Substitutions in a minibinder against the 8-oxo-dGTP pyrophosphatase MutT

The target is MutT, a NUDIX-family 8-oxo-dGTP pyrophosphatase from Alphaproteobacteria.

Target sequence: MPRKAKQRQRPGQQFAALPVKNVDGETLVLLVTSRETGRWVLPKGWREKNLSGPELAAKEAYEEAGIVGVVQDKPIGSYGYLKRLPKGQLKPCLVKVFPMRVDDLLDTWPEARQRRRQWFTFAQAALNVDEAELVELFLNLAKPVD

Starting binder sequence: MKYNYGDVDYTKFSKKELLEEEERLLEAWEELFLEMAKLKKNGESSEEVEEVLSRVEKNIDKIEDELEKR

Modelled complex:
């Protein structure tokens, strides 16, 4: 075993909310800025032992974006990305995505001073996120169902 | 890399076996995802790795569904 190098990161599983609302027959998704780079992302966080995926997604949606609503139990999809760690290491992360109906947006919330939030169409969201597989997820969601 | 990620019946796994298998699959997923990223950066085909990634992800989902029931 490597000496001192036993700080190997555990495999990365994250859960995200896909917060949505319908306006005049069009679905909008709520994105937030990441704290580190200011890029648009879904509200998400690392798996926590005592929370289900939907429970974690709801928690992150509240903390990061001030969302009150209902997260569905069944995920709509997943995407992977490479997260840059503080020392420049790249950690692959698998994100499972749960749809969330938005019932309210709070004016004050835990990370309000650290993050912006904004509504996008799925097509606009695809143009504003950086992770290639997240772009693909939004492009697929932008397609008409019927 | 030769991983056999076909259909697996996780209903016969204990909770401990499910958690151990999920960790194993996530570790494999990380290695495959890095390989895919390297192939794409080099302009090489990643289709075969992407198919394996998809199967691994589906098996992770099946394990999570089974754990949720318990």
């Amino acid at each position: 075993m490597p000496r001192k190098a036993k700080q190997r990161q555990r495999p990365g599983q994250q859960f995200a909310a896909l917060p949505v609302k319908n306006v005049d027959g069009e679905t909008l998704v709520l994105l937030v800025t990441s704290r580190e780079t200011g890029r648009w992302v879904l509200p998400k966080g690392w798996r926590e032992k005592n929370l289900s995926g939907p429970e974690l997604a709801a928690k992150e949606a509240y903390e990061e974006a001030g969302i009150v609503g209902v997260v569905q139990d069944k995920p709509i999809g997943s995407y992977g990305y490479l997260k840059r760690l503080p020392k420049g290491q790249l950690k692959p992360c698998l994100v499972k995505v749960f749809p969330m109906r938005v019932d309210d947006l709070l004016d004050t919330w835990p990370e309000a001073r650290q993050r912006r939030r904004q509504w996008f169409t799925f097509a606009q969201a695809a143009l504003n996120v950086d992770e290639a597989e997240l772009v693909e997820l939004f492009l697929n969601l932008a397609k008409p169902v019927d | 890399m030769k991983y056999n990620y076909g259909d697996v019946d996780y209903t016969k796994f204990s909770k401990k076996e499910l958690l151990e298998e999920e960790e194993r699959l996530l570790e494999a997923w990380e290695e495959l995802f890095l390989e895919m990223a390297k192939l794409k950066k080099n302009g090489e085909s990643s289709e075969e790795v992407e198919e394996v990634l998809s199967r691994v992800e589906k098996n992770i989902d099946k394990i999570e569904d089974e754990l949720e029931k318990r």

All structures and binding outcomes here come from computed predictions, not measurements.

The first mutant carries Y to K at loop position 3 and, in helix 1, L to F at position 26, W to F at position 29 and F to Y at position 33. Predicted binding after these substitutions improves. Binder F26 keeps the contact with target P11 and also reaches Q13 and L94, while the smaller F29 stays on target P92, C93 and L94 but leaves G80. The hydroxyl of binder Y33 adds hydrogen bonds to target E133 and the backbone of G80 and Y81. Position 3 makes no lasting contact, so the gain probably comes from helix 1, though no substitution is isolated. This becomes the best design so far.

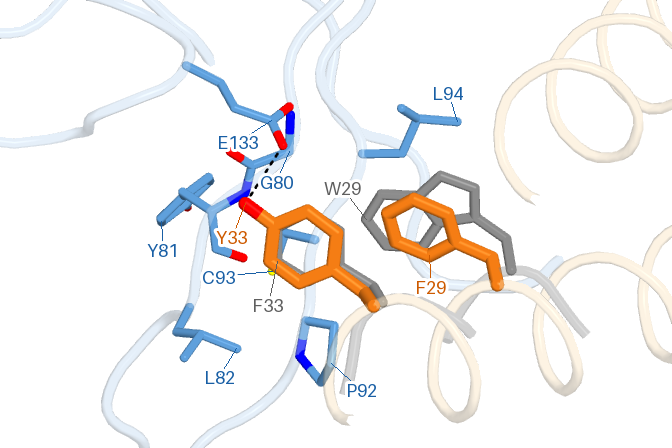
F to Y at position 33 and W to F at position 29, with old side chains gray, new ones orange and target residues, including G80, Y81, P92 and E133, blue. Here and below, any dashes link polar atoms that lie close in one sampled model; the text goes by what most predictions agree on, which may be fewer bonds.

Given F to D at position 26 and E to G at position 57, in helix 2, predicted binding drops sharply, and no reliable pose emerges. Both original side chains rest on target L94, and a short carboxylate and a glycine probably cannot replace that packing.

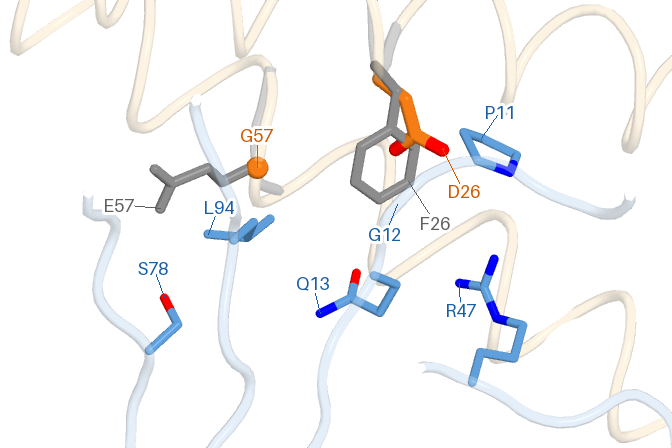
F to D at position 26 and E to G at position 57, overlaid on the earlier pose near target P11, Q13 and L94.

Introducing A to M at position 37 and L to E at position 67 gives a decline in predicted binding. Binder M37, like the alanine, only grazes target L82, and binder E67 gains a salt bridge with target R10. These contacts do not explain the decline.

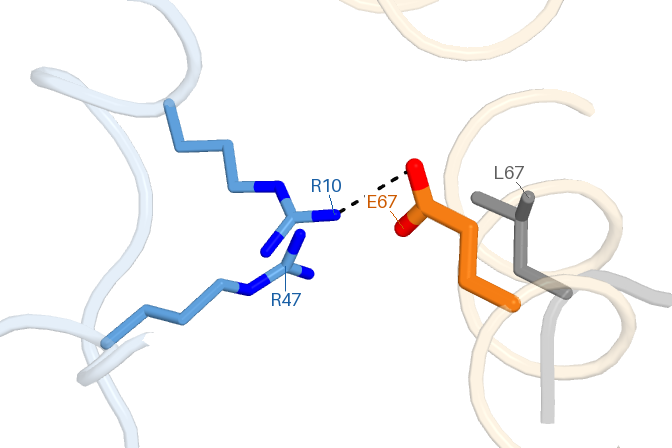
L to E at position 67, with target R10 and R47.

Substituting E to R at position 22 and E to I at position 23 is expected to leave binding about as it is. Binder R22 gives up the salt bridges with target R10 and R47 and lies against R47 despite their like charge, while binder I23 makes no stable contact. The ion pairs at position 22 therefore seem dispensable, but the mutant is not kept.

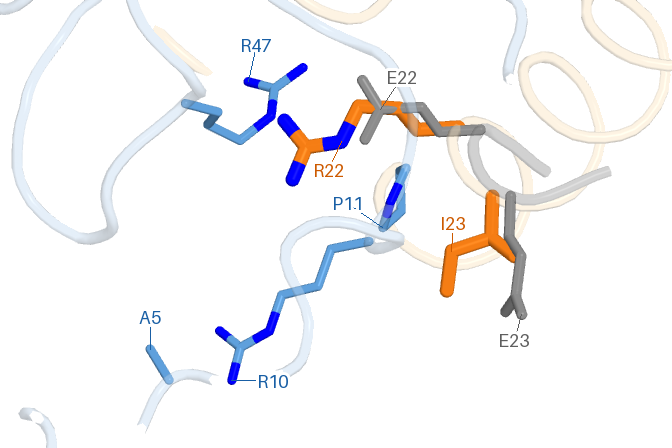
E to R at position 22 and E to I at position 23, with target R10, P11 and R47.

In brief, the prediction for F to N at position 26 with E to I at position 30 is far worse. The binder cannot be placed with confidence. It lacks both the ring that covers target P11, Q13 and L94 and the carboxylate that pairs with target K91, and either loss could contribute.

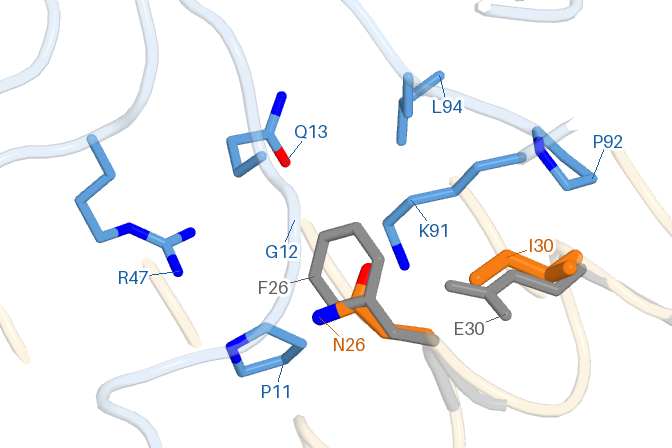
F to N at position 26 and E to I at position 30, overlaid on the earlier pose near target P11, K91 and L94.

Modelled binding after D to E at position 61 and E to D at position 68 deteriorates. Binder E61 keeps its charge but loses the salt bridge with target K96, suggesting that side-chain length matters here. Position 68 only skims the target in either form.

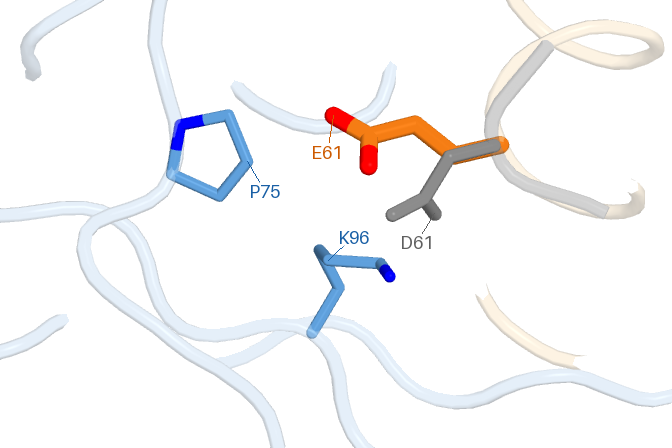
D to E at position 61, with target P75 and K96.

With L to D at position 19 and I to V at position 60, computed binding drops. Binder D19 loses the leucine's packing against target R10 and forms no salt bridge in exchange. The shorter V60 still brushes target Q13 but no longer L94, so reduced nonpolar contact is a plausible cause.

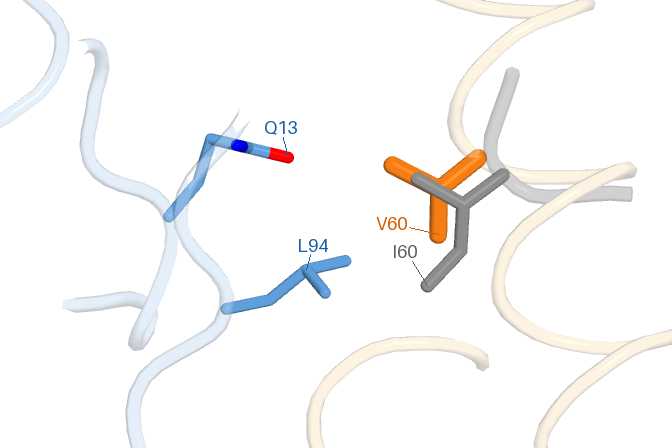
I to V at position 60, with target Q13 and L94.

Combining L to E at position 19, E to Q at position 22, Y to R at position 33 and L to E at position 34 brings a steep decline in predicted binding. No dependable pose is found. Charged side chains probably suit the largely nonpolar patch around target L82 and P92 less well than binder Y33 and L34 do.

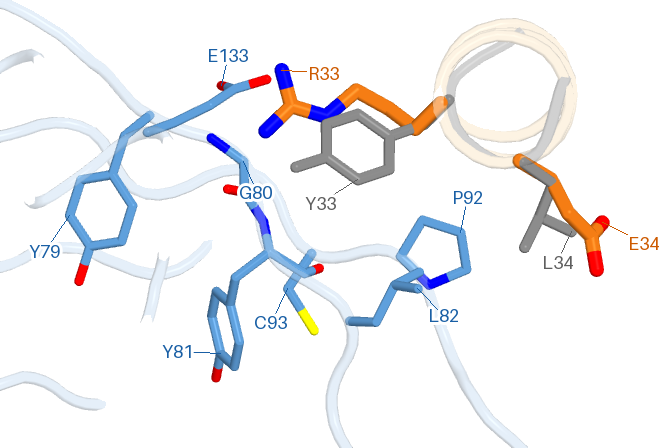
Y to R at position 33 and L to E at position 34, overlaid on the earlier pose near target Y81, L82 and P92.

The pairing of E to R at position 30 with D to Y at position 61 is expected to weaken binding. Salt bridges with target K91 and K96 give way to packing, with binder R30 on target L82 and P92, and binder Y61 on target S78, L94 and K96. The binder shifts, widening the contact made by its F29 but costing E22 its salt bridges and taking F26 off target Q13. The added packing apparently does not compensate.

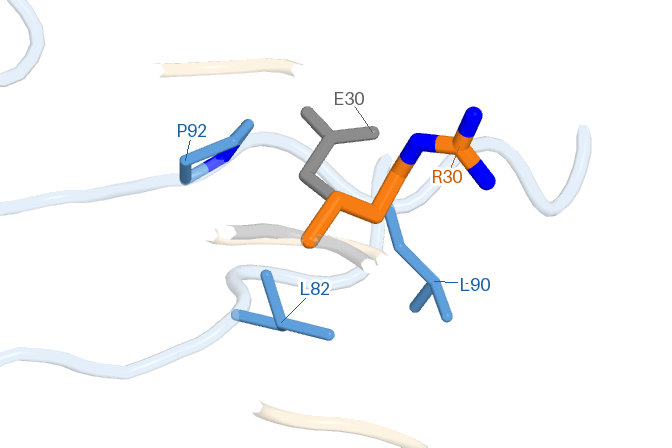
E to R at position 30 near target L82, L90 and P92, with the old binder overlaid on the new pose.

For E to P at position 22, F to Y at position 26, D to A at position 61 and E to K at position 64, the predicted verdict is much worse. The pose is unresolved, so the causes are uncertain. Proline may disturb helix 1, and the binder loses the acidic partners of target R10, R47 and K96 all at once.

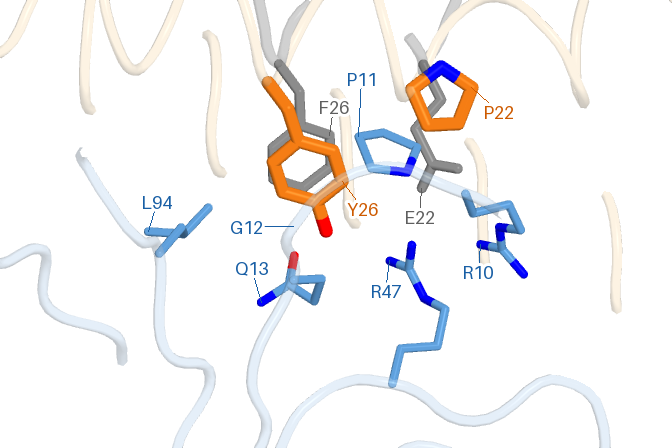
F to Y at position 26 and E to P at position 22, overlaid on the earlier pose near target R10, P11 and R47.

Predicted binding after L to W at position 34 and E to K at position 57 remains comparable. Binder W34 extends from target P92 to L82 and L90, and binder K57 keeps touching target L94 while adding a salt bridge with E133. The contacts do not explain the lack of gain, and neither substitution is retained.

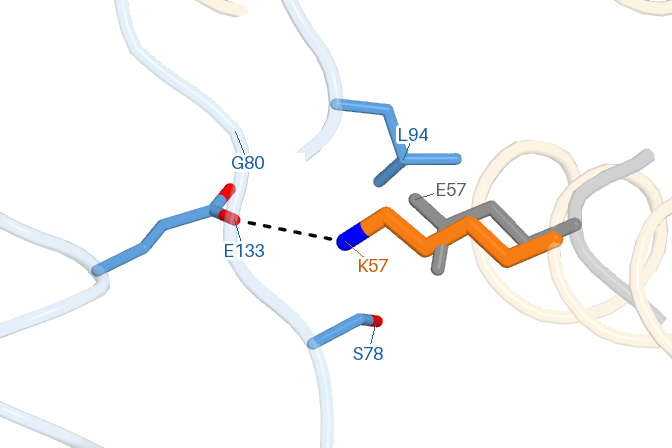
E to K at position 57, with target S78, L94 and E133.

Given E to M at position 22, F to K at position 26, L to Y at position 34 and E to D at position 64, modelled binding falls steeply. No trustworthy pose results. Lysine replaces a packed ring with positive charge near an already basic part of the target, a likely but unisolated cause.

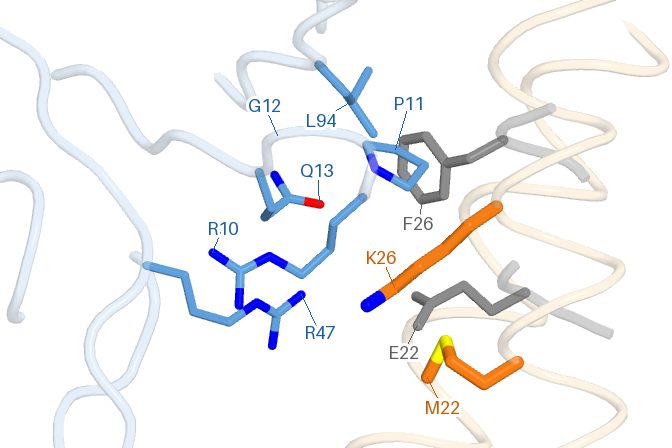
F to K at position 26 and E to M at position 22, with target R10, P11, Q13 and R47.

Introducing F to M at position 26 and Y to W at position 33 produces a large decline in computed binding. Binder M26 reaches only target P11. The bulkier W33 stays on target G80, Y81 and L82 but loses P92 and the tyrosine's hydrogen bonds. The binder also moves, breaking salt bridges with target R47 and K91, which suggests that hydrophobicity alone is insufficient at this pair of positions.

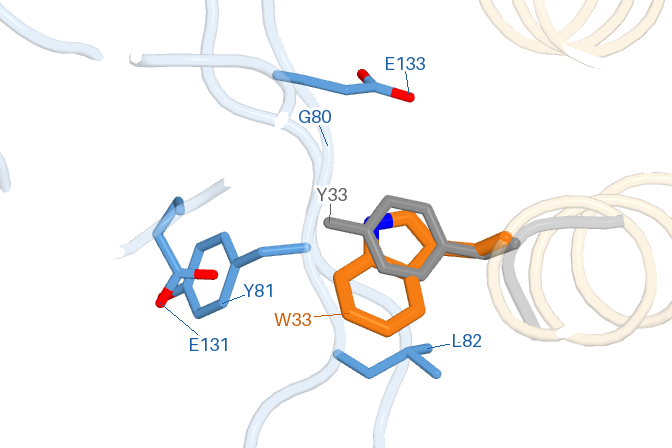
Y to W at position 33 near target G80, Y81, L82 and E133, with the old binder overlaid on the new pose.

A mutant with E to M at position 22, E to A at position 30, L to R at position 34 and E to R at position 57 is expected to bind far more weakly. Its placement is uncertain. Removing the partner of target K91 while putting arginine beside neighbouring P92 may be unfavorable, but the effects cannot be separated.

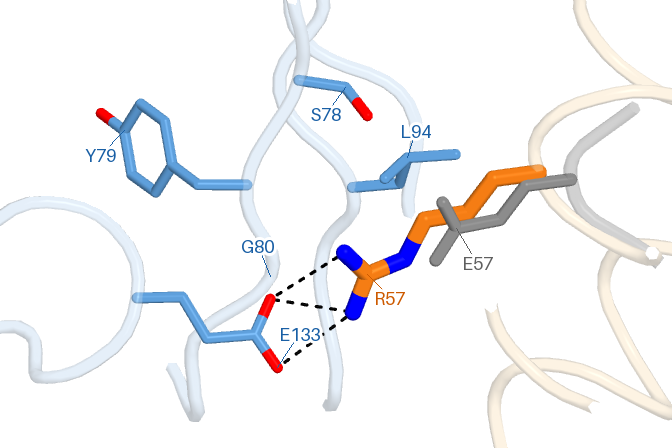
E to R at position 57, with target S78, L94 and E133.

In a word, the prediction for E to R at position 57 with E to D at position 68 is better. Binder R57 trades packing on target L94 for a salt bridge with E133, while binder D68 has no persistent contact. Arginine is thus the likelier contributor, though charge alone seems insufficient: lysine forms the same bridge in a mutant with no net gain. Nor does R57 rescue the preceding mutant. Both substitutions enter the best design so far.

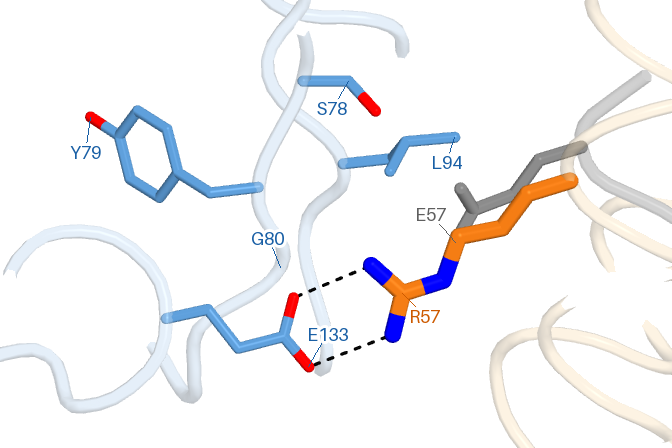
E to R at position 57, with target S78, Y79, G80 and E133.

Predicted binding after E to W at position 64 and D to Q at position 68 improves. Binder W64 exchanges a salt bridge with target R47 for packing against F15, K96 and F98, where aromatic rings and a lysine's aliphatic stem plausibly suit an indole. Binder Q68 has no stable contact, and binder R57 gains a hydrogen bond to target S78. The contacts point to W64, although it is not tested alone. This mutant is now the best design so far.

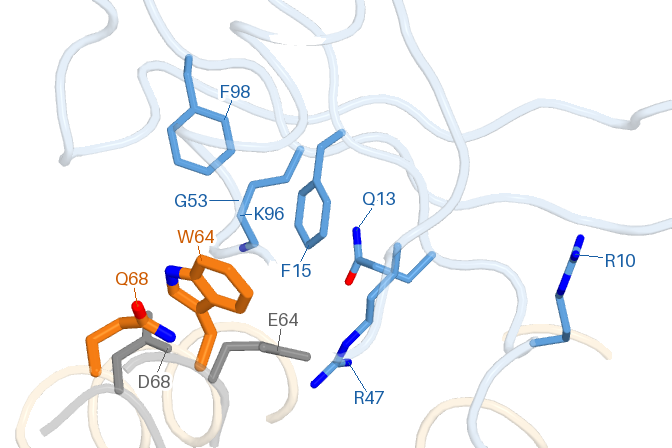
E to W at position 64 and D to Q at position 68, with target F15, R47, K96 and F98.

With F to M at position 26, Y to L at position 33, A to N at position 37 and R to I at position 57, expected binding drops sharply. Binder M26 again reaches only target P11, and binder N37 merely grazes target L82. Binder L33 and I57 still pack but cannot make the polar contacts with target S78, G80 and E133. The pose changes, gaining a salt bridge with target R10 but losing those with R47 and K91. Several losses probably add up.

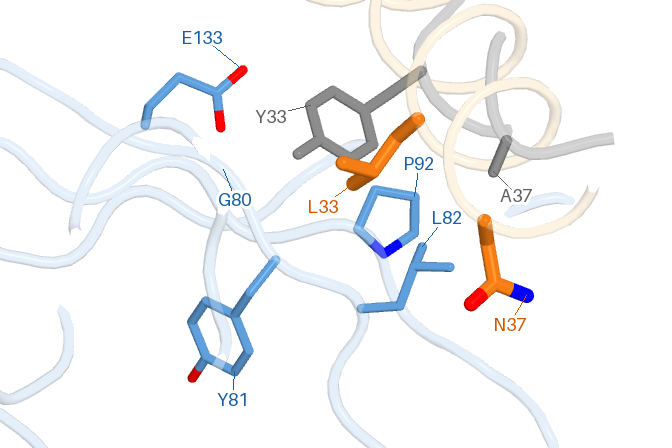
Y to L at position 33 and A to N at position 37, with target G80, L82, P92 and E133.

Introducing E to R at position 22, F to H at position 29, Y to L at position 33 and R to K at position 57 gives a large decline in predicted binding. No convincing pose is obtained. The more polar histidine may fit poorly against target P92, C93 and L94, and leucine again lacks the tyrosine's hydroxyl.

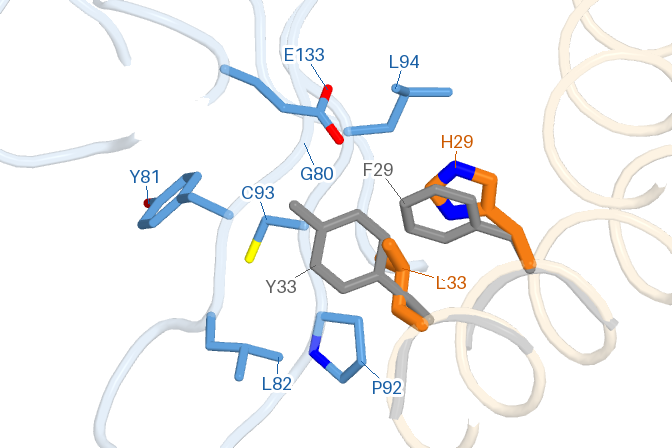
Y to L at position 33 and F to H at position 29, overlaid on the earlier pose near target P92, C93, L94 and E133.

The best design overall is the mutant that introduces W64. It differs from the start by K3, F26, F29, Y33, R57, W64 and Q68, has a confidently modelled interface, and is predicted to bind far better.

Final binder sequence: MKKNYGDVDYTKFSKKELLEEEERLFEAFEELYLEMAKLKKNGESSEEVEEVLSRVRKNIDKIWDELQKR

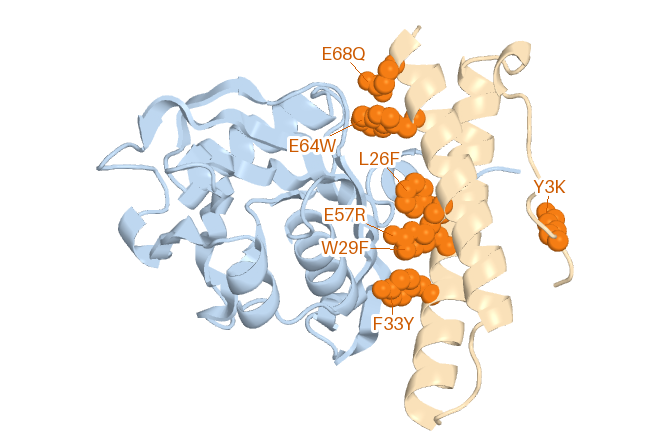
The whole final complex, with the target pale blue, the binder pale orange and side chains that differ from the start as orange spheres.

The predictions favor an aromatic face on binder helix 1: F26 against target P11, Q13 and L94, F29 against target P92, C93 and L94, and Y33 packed around target Y81 and L82 while hydrogen bonding to E133 and the G80 backbone. On helix 2 they favor arginine at position 57, facing target S78 and E133, and tryptophan at position 64, over target F15, K96 and F98. Binder E30 and D61 supply acidic partners for target K91 and K96, and binder L34 and I60 add nonpolar packing. Position 22 appears more tolerant, and positions 3 and 68 make no lasting contact in the final complex.

The predictions disfavor replacing binder F26 or Y33, even with other hydrophobic residues, placing charge at positions 19 or 34, and disrupting the salt bridges to the target's lysines. Because every mutant carries more than one substitution, these preferences are inferences from combinations.